# Substitutions in a nanobody designed against Cgi121

The target was Cgi121, a subunit of the EKC/KEOPS complex from Schizosaccharomyces pombe.

Target sequence: MILPLFPETQVHVFVYENVSNCAAIHEQLISQNPIYDYAFLDAATILYKKQVYSAIIRALEDRRDEQMKTKTIHSEVILSLSPKTEISSAFRQFSMTKKSKNIVVVKIDSKLTEEEEFERLDKLVEGNRVEFSDEELQKLIDFKVLKKNYKLDPSTLENPLASILSSIALRGYS

Starting nanobody (VHH): DVQLVESGGGLVQAGGSLRLSCAASGFIFLAYAMYWGRQAPGKGREWVSGITWRGKNTVYASSVKGRFTISRDNAKNTLYLQMNNLKPEDTALYYCAAGMWVFSTDFSDYEYWGQGTQVTVSS

Structure prediction before any mutation:
Amino acid sequence: MILPLFPETQVHVFVYENVSNCAAIHEQLISQNPIYDYAFLDAATILYKKQVYSAIIRALEDRRDEQMKTKTIHSEVILSLSPKTEISSAFRQFSMTKKSKNIVVVKIDSKLTEEEEFERLDKLVEGNRVEFSDEELQKLIDFKVLKKNYKLDPSTLENPLASILSSIALRGYS
Amino acid sequence: DVQLVESGGGLVQAGGSLRLSCAASGFIFLAYAMYWGRQAPGKGREWVSGITWRGKNTVYASSVKGRFTISRDNAKNTLYLQMNNLKPEDTALYYCAAGMWVFSTDFSDYEYWGQGTQVTVSS
Repeated sequence: MILPLFPETQVHVFVYENVSNCAAIHEQLISQNPIYDYAFLDAATILYKKQVYSAIIRALEDRRDEQMKTKTIHSEVILSLSPKTEISSAFRQFSMTKKSKNIVVVKIDSKLTEEEEFERLDKLVEGNRVEFSDEELQKLIDFKVLKKNYKLDPSTLENPLASILSSIALRGYS
Repeated sequence: DVQLVESGGGLVQAGGSLRLSCAASGFIFLAYAMYWGRQAPGKGREWVSGITWRGKNTVYASSVKGRFTISRDNAKNTLYLQMNNLKPEDTALYYCAAGMWVFSTDFSDYEYWGQGTQVTVSS
């Protein structure tokens, strides 16, 4: 993905299905192991590529503007997915948990090619990589979770993308 | 109904200035990045400038950088383009566009389009 406002920032996004070691990864994230410096998202909460990219762009804008609320850019991506400002709620709603089965993994400020970063990540994640695409994300989403996280109703379910992106854009600025 | 309505075009001498406006309605303006494009007669569309949904970051085509300034007033749901030091090659139909995500220069990523306002720069 080329980010015109952030041309020096290399970003990689990976999707894994049928991940068997989320509990082990979660323990490493709690231990703040620097090898696991990624944003690990529960794929059940992610429907669109644009949803992930909008959160990334918001996190990078907040970093540039010195308005980050969390300690790392990766944790800021997790916060930026949320329509609410409360950090703990965002992590509960969007982060990978010990019980997650499918994940979306984001690396910001990578100094590696996509393939080199994948080789590193693949040593950490026991699962099957799939394409980062709307087609694959739609297979992994939990629509009940999506509706709850973004307070979608029947009128917004016809075109949930606009409501989701508006929630990301408007957090803290309503 | 979504509407983007441009105004402020006209005839101006080379070296002059114009300020274009784009009045937006029918959508949540703050949730959108906004853009200006232009199309000269017989030519394809040219991307001109973009601004993020909060207005803090801007991007310009190299042909207009330093001469044009994009801005937005989110309280008035209005996008602006200040055009200074105009040249005959700036003659075009200028139109605004809106996209939900930030800073694609690919027109296929934009959801809404205005009808345009004509700018004619005489030598």

The site was mostly helical. It combined the target's nonpolar Ile57, Ala162, Leu165, Ala169 and Leu170 with a charged patch of Arg58, Glu61, Asp62, Arg64 and Asp65, while target loops supplied Leu5 and Tyr173. The binder's CDR1 lay near target Leu170, CDR2 faced the charged patch, and CDR3 made mostly nonpolar contacts.

All structures and effects on binding here were computed, and none was measured. Numbering is sequential along each chain and follows no antibody scheme. Each trial was built on and compared with the best design so far, called the reference.

## 1. Ala31 to Glu and Arg54 to Val

Predicted affinity was lower with this pair. In CDR2, Arg54 had formed salt bridges with target Glu61 and Asp62 and a hydrogen bond to Tyr173, while Ala31 in CDR1 had rested against target Ser166. The variant could not be placed reliably. Losing the salt bridges is a plausible cause, but so is putting a larger, charged residue at position 31.

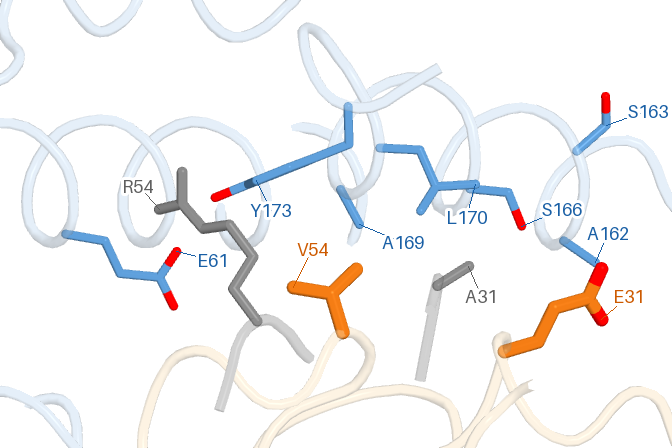
Binder Arg54 to Val and Ala31 to Glu (old side chains gray, new ones orange), with target residues including Glu61, Ser166 and Tyr173 in blue. Throughout, dashed lines are the polar contacts of just the one model drawn; only those that persist from model to model count as bonds in the text.

## 2. Trp53 to Asn

This substitution was predicted to be slightly deleterious. The CDR2 tryptophan had lain against target Arg58 and Ala169, which a small amide would probably cover less well. The new binding geometry was too uncertain to confirm that.

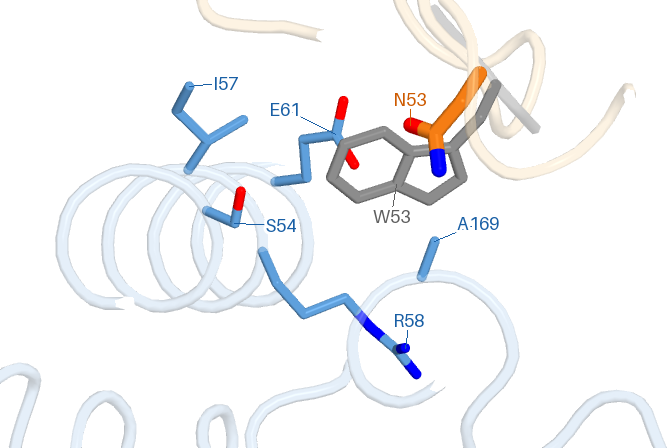
Binder Trp53 to Asn, with target Arg58, Glu61 and Ala169.

## 3. Trp101 to Glu and Phe103 to Tyr

Together, these CDR3 substitutions lowered predicted affinity. Trp101 had contacted target Lys50, and Phe103 target Leu5. Glutamate might in principle pair with the lysine, but no dependable arrangement emerged. Both changes added polarity where aromatic rings had been packing, and either could have been responsible.

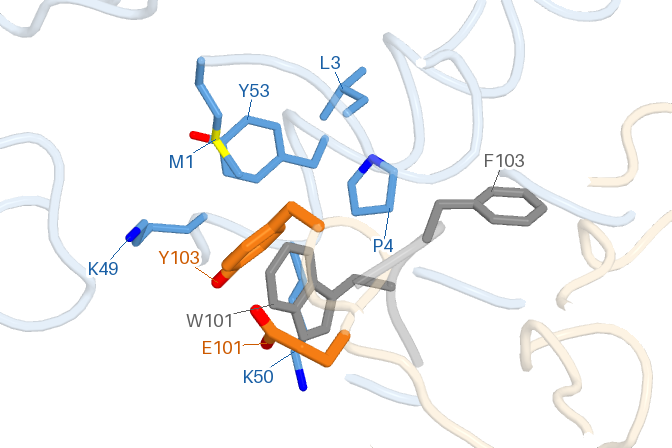
Binder Trp101 to Glu and Phe103 to Tyr, with the old binder laid onto the new pose beside target Pro4, Lys50 and Tyr53.

## 4. Val59 to Leu and Trp101 to Phe

Predicted affinity was higher, and this variant became the reference. In CDR2, Leu59 touched target Pro4, where valine had touched Leu5. Phe101 kept the contact with target Lys50 and added Tyr53, and binder Asn57 gained packing against target Glu61. The longer aliphatic chain and the smaller ring may each have fitted better, but neither was tested alone.

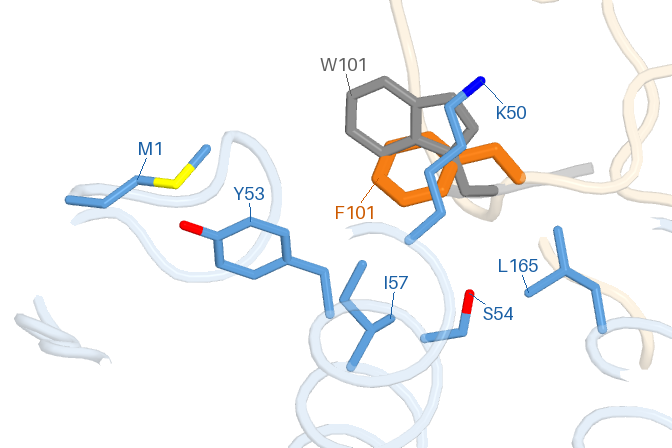
Binder Trp101 to Phe, with target Lys50, Tyr53, Ser54 and Ile57.

## 5. Met100 to Ile

The substitution was predicted to be neutral and was not kept. In CDR3, methionine had reached target Ala162, Leu165 and Ser166, whereas the shorter, branched isoleucine missed Ser166. Elsewhere, binder Trp53 picked up target Ser54, and binder Phe103 and Thr105 met target Pro4, but binder Thr52 and Asn57 lost their packing against target Glu61. These gains and losses may have roughly cancelled.

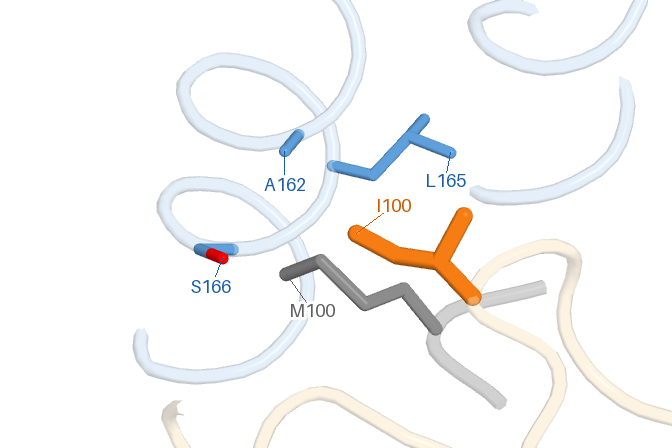
Binder Met100 to Ile, with target Ala162, Leu165 and Ser166.

## 6. Met100 to Tyr and Asp109 to Trp

This pair was predicted to be strongly deleterious. In the reference, Met100 sat against target Ala162, Leu165 and Ser166, and Asp109, also in CDR3, formed a salt bridge with target Lys50. The variant gave no trustworthy pose. Tyrosine may have crowded the helix, and tryptophan could not supply the lost charge, but their effects could not be separated.

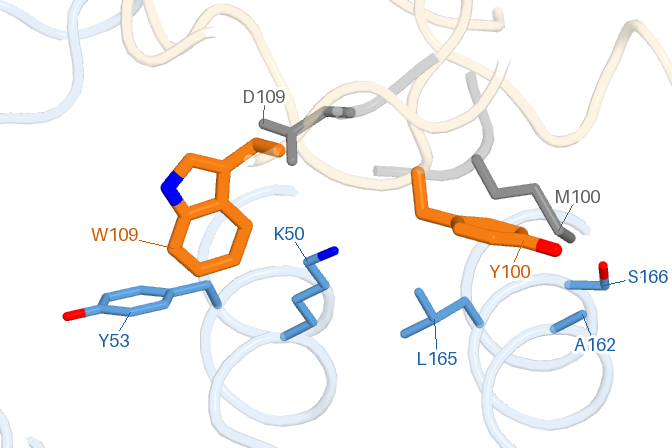
Binder Met100 to Tyr and Asp109 to Trp, with target Lys50, Ala162 and Leu165.

## 7. Leu30 to Asn and Met100 to Ile

The combination was predicted to be beneficial, and both substitutions entered the reference. Leu30 in CDR1 had leaned on target Leu170 and Tyr173, which asparagine only grazed. Ile100 contacted target Leu165 and Ser166 but lacked methionine's contact with Ala162.

Because Ile100 alone had been neutral on the same background, the gain pointed to Asn30, by itself or together with Ile100. The contacts did not explain why lighter packing helped.

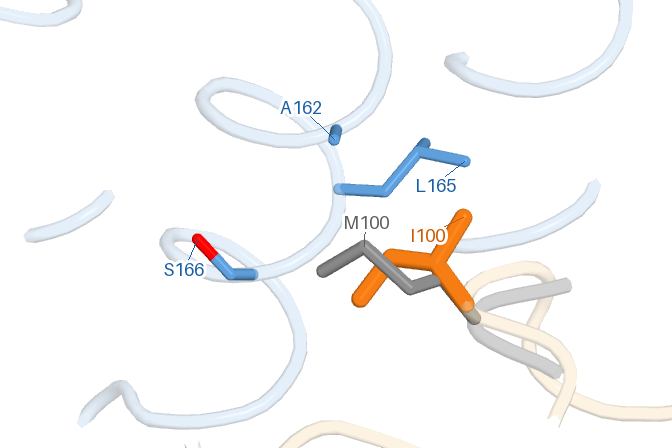
Binder Met100 to Ile beside target Ala162, Leu165 and Ser166.

## 8. Asn57 to Asp

Predicted affinity fell sharply. Asn57 in CDR2 had touched target Leu5 and hydrogen bonded to both Glu61 and Arg64. Aspartate kept the Leu5 contact and made a salt bridge with Arg64, but placed a negative charge near Glu61. Binder Thr52 also lost its hydrogen bond and packing with that glutamate.

An amide can both donate and accept hydrogen bonds, which probably suited a position between opposite charges better than a carboxylate did.

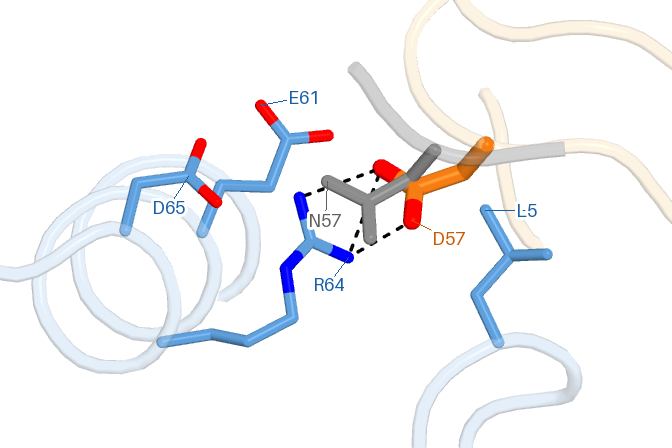
Binder Asn57 to Asp, with target Leu5, Glu61, Arg64 and Asp65.

## 9. Val102 to Ser

Serine at this CDR3 position was predicted to be strongly deleterious. Like valine, it touched target Ser54 and Ile57, so the local contacts explained little. A hydroxyl beside Ile57 may have given up water without finding a hydrogen-bond partner. The changes elsewhere were mixed: for example, binder Asp109 lost its salt bridge with target Lys50, while binder Lys56 gained one with target Asp65.

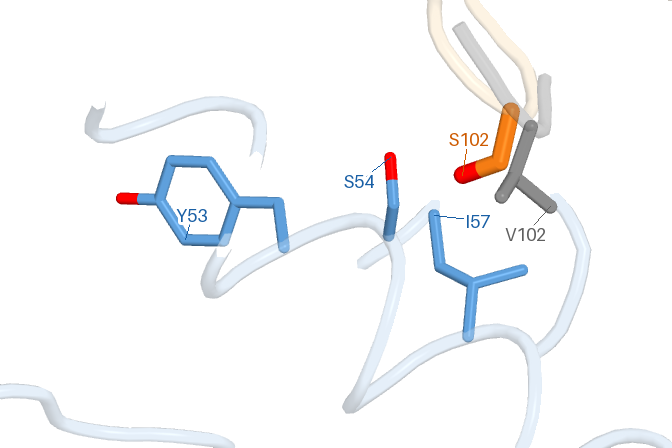
Binder Val102 to Ser, with target Tyr53, Ser54 and Ile57.

## 10. Val102 to Ala

Predicted affinity was much higher, and alanine was carried forward. It still contacted target Ser54 and Ile57, and its backbone now hydrogen bonded to Ser54. The neighbouring binder Phe101 gained contacts with the same residues, and binder Arg54 formed a hydrogen bond to the backbone of target Ala169.

A smaller side chain probably let the loop settle closer to the helix. Serine is also small, so staying nonpolar appeared to matter as well.

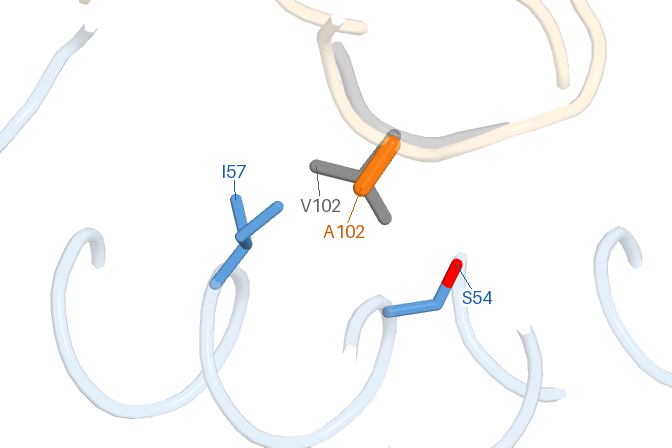
Binder Val102 to Ala, with target Ser54 and Ile57.

## 11. Ala102 to Thr

With threonine, predicted affinity was much lower. Alanine's packing against target Ser54 and Ile57 and its backbone hydrogen bond gave way to an uncertain placement of the binder. Threonine combines valine's branching with serine's hydroxyl, so the result fitted the inference that this spot favored a small, nonpolar residue.

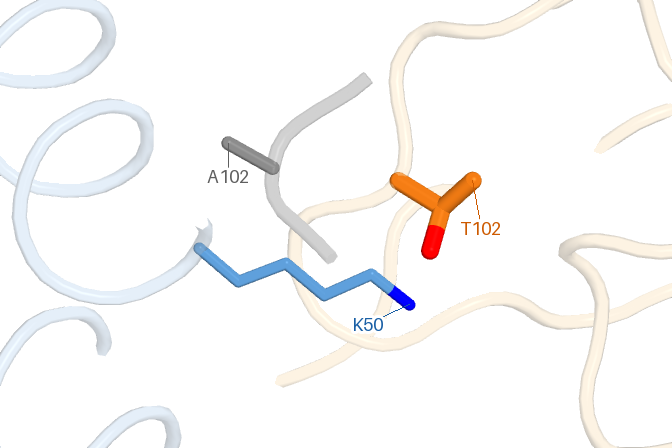
Binder Ala102 to Thr, with the old binder laid onto the new pose and target Lys50 drawn.

## 12. Thr52 to Asp and Phe103 to Val

These substitutions together were predicted to be highly deleterious. Thr52 in CDR2 had hydrogen bonded to target Glu61, and Phe103 had covered target Leu5. The modelled complex was too doubtful for new contacts to be read. Aspartate could have repelled Glu61, and valine offered Leu5 less surface, but the trial isolated neither effect.

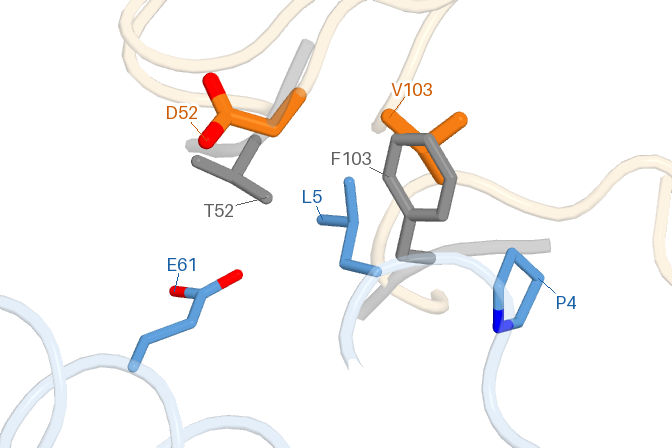
Binder Thr52 to Asp and Phe103 to Val, with target Pro4, Leu5 and Glu61.

## 13. Phe103 to Leu

This change brought a large drop in predicted affinity. Leucine still touched target Leu5, but contacts shifted in the other loops. Binder Thr52 moved onto target Leu5 and lost its hydrogen bond and packing with Glu61, and binder Ala31 left target Leu170. Hydrophobicity alone was apparently not enough, and the ring may have helped orient the whole binder.

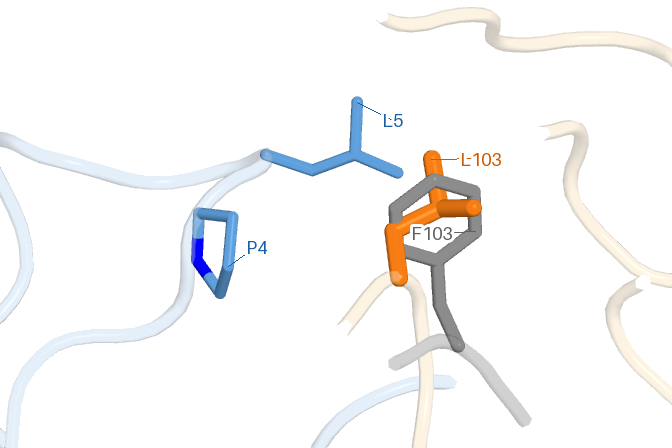
Binder Phe103 to Leu, with target Pro4 and Leu5.

## 14. Asn57 to Arg

Arginine was predicted to be strongly deleterious. In this reference, Asn57 hydrogen bonded to target Glu61, Arg64 and Asp65. Arginine traded those bonds for one to the backbone of target Leu5 and brought its positive charge close to Arg64. Taken with trial 8, this suggested that either charge met a repelling neighbour here, although arginine's length may also have contributed.

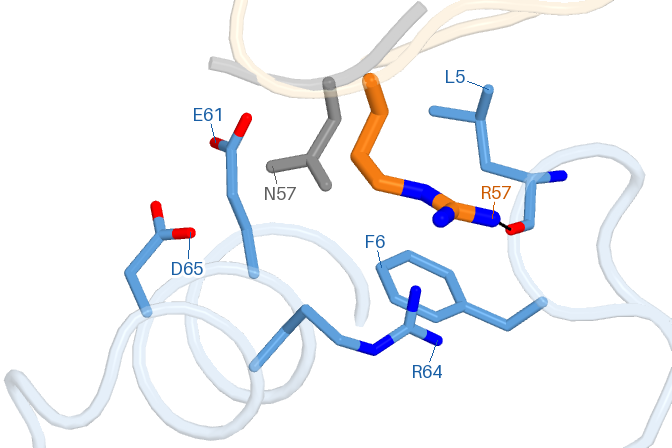
Binder Asn57 to Arg, with target Leu5, Glu61, Arg64 and Asp65.

## The best design

The variant from trial 10 ranked highest, with much higher predicted affinity than the start and a confidently modelled interface. It carried Leu30 to Asn, Val59 to Leu, Met100 to Ile, Trp101 to Phe and Val102 to Ala.

Final sequence: DVQLVESGGGLVQAGGSLRLSCAASGFIFNAYAMYWGRQAPGKGREWVSGITWRGKNTLYASSVKGRFTISRDNAKNTLYLQMNNLKPEDTALYYCAAGIFAFSTDFSDYEYWGQGTQVTVSS

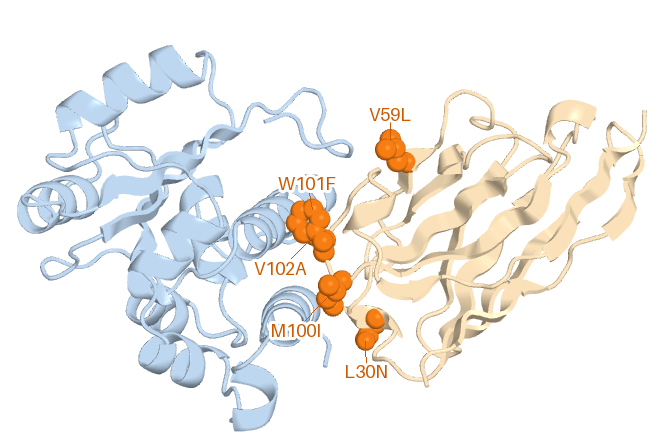
The whole final complex, with the target pale blue, the binder pale orange and side chains that differ from the start as orange spheres.

## What this target wants from a binder

In CDR3, the predictions favored nonpolar side chains of particular sizes. The clearest cases were a small Ala102 against target Ser54 and Ile57, and an aromatic Phe103 on target Leu5. Binder position 100 accepted methionine or isoleucine beside target Leu165. Binder Phe101, on target Lys50 and Tyr53, was favored jointly with CDR2's Leu59, on target Pro4.

At the charged patch, they favored a neutral binder Asn57 bridging target Glu61 and Arg64, with a slight preference for tryptophan over asparagine at binder position 53. The best design also kept binder Thr52 and Arg54 on target Glu61, and binder Asp109 on target Lys50, though these were only changed in pairs. In CDR1, position 30 did not need a large hydrophobic residue.

The predictions argued against a charge at binder position 57, a hydroxyl or branching at 102, and removing the ring at 103. A new salt bridge or hydrogen bond was no guarantee of higher predicted affinity, especially when it put like charges side by side.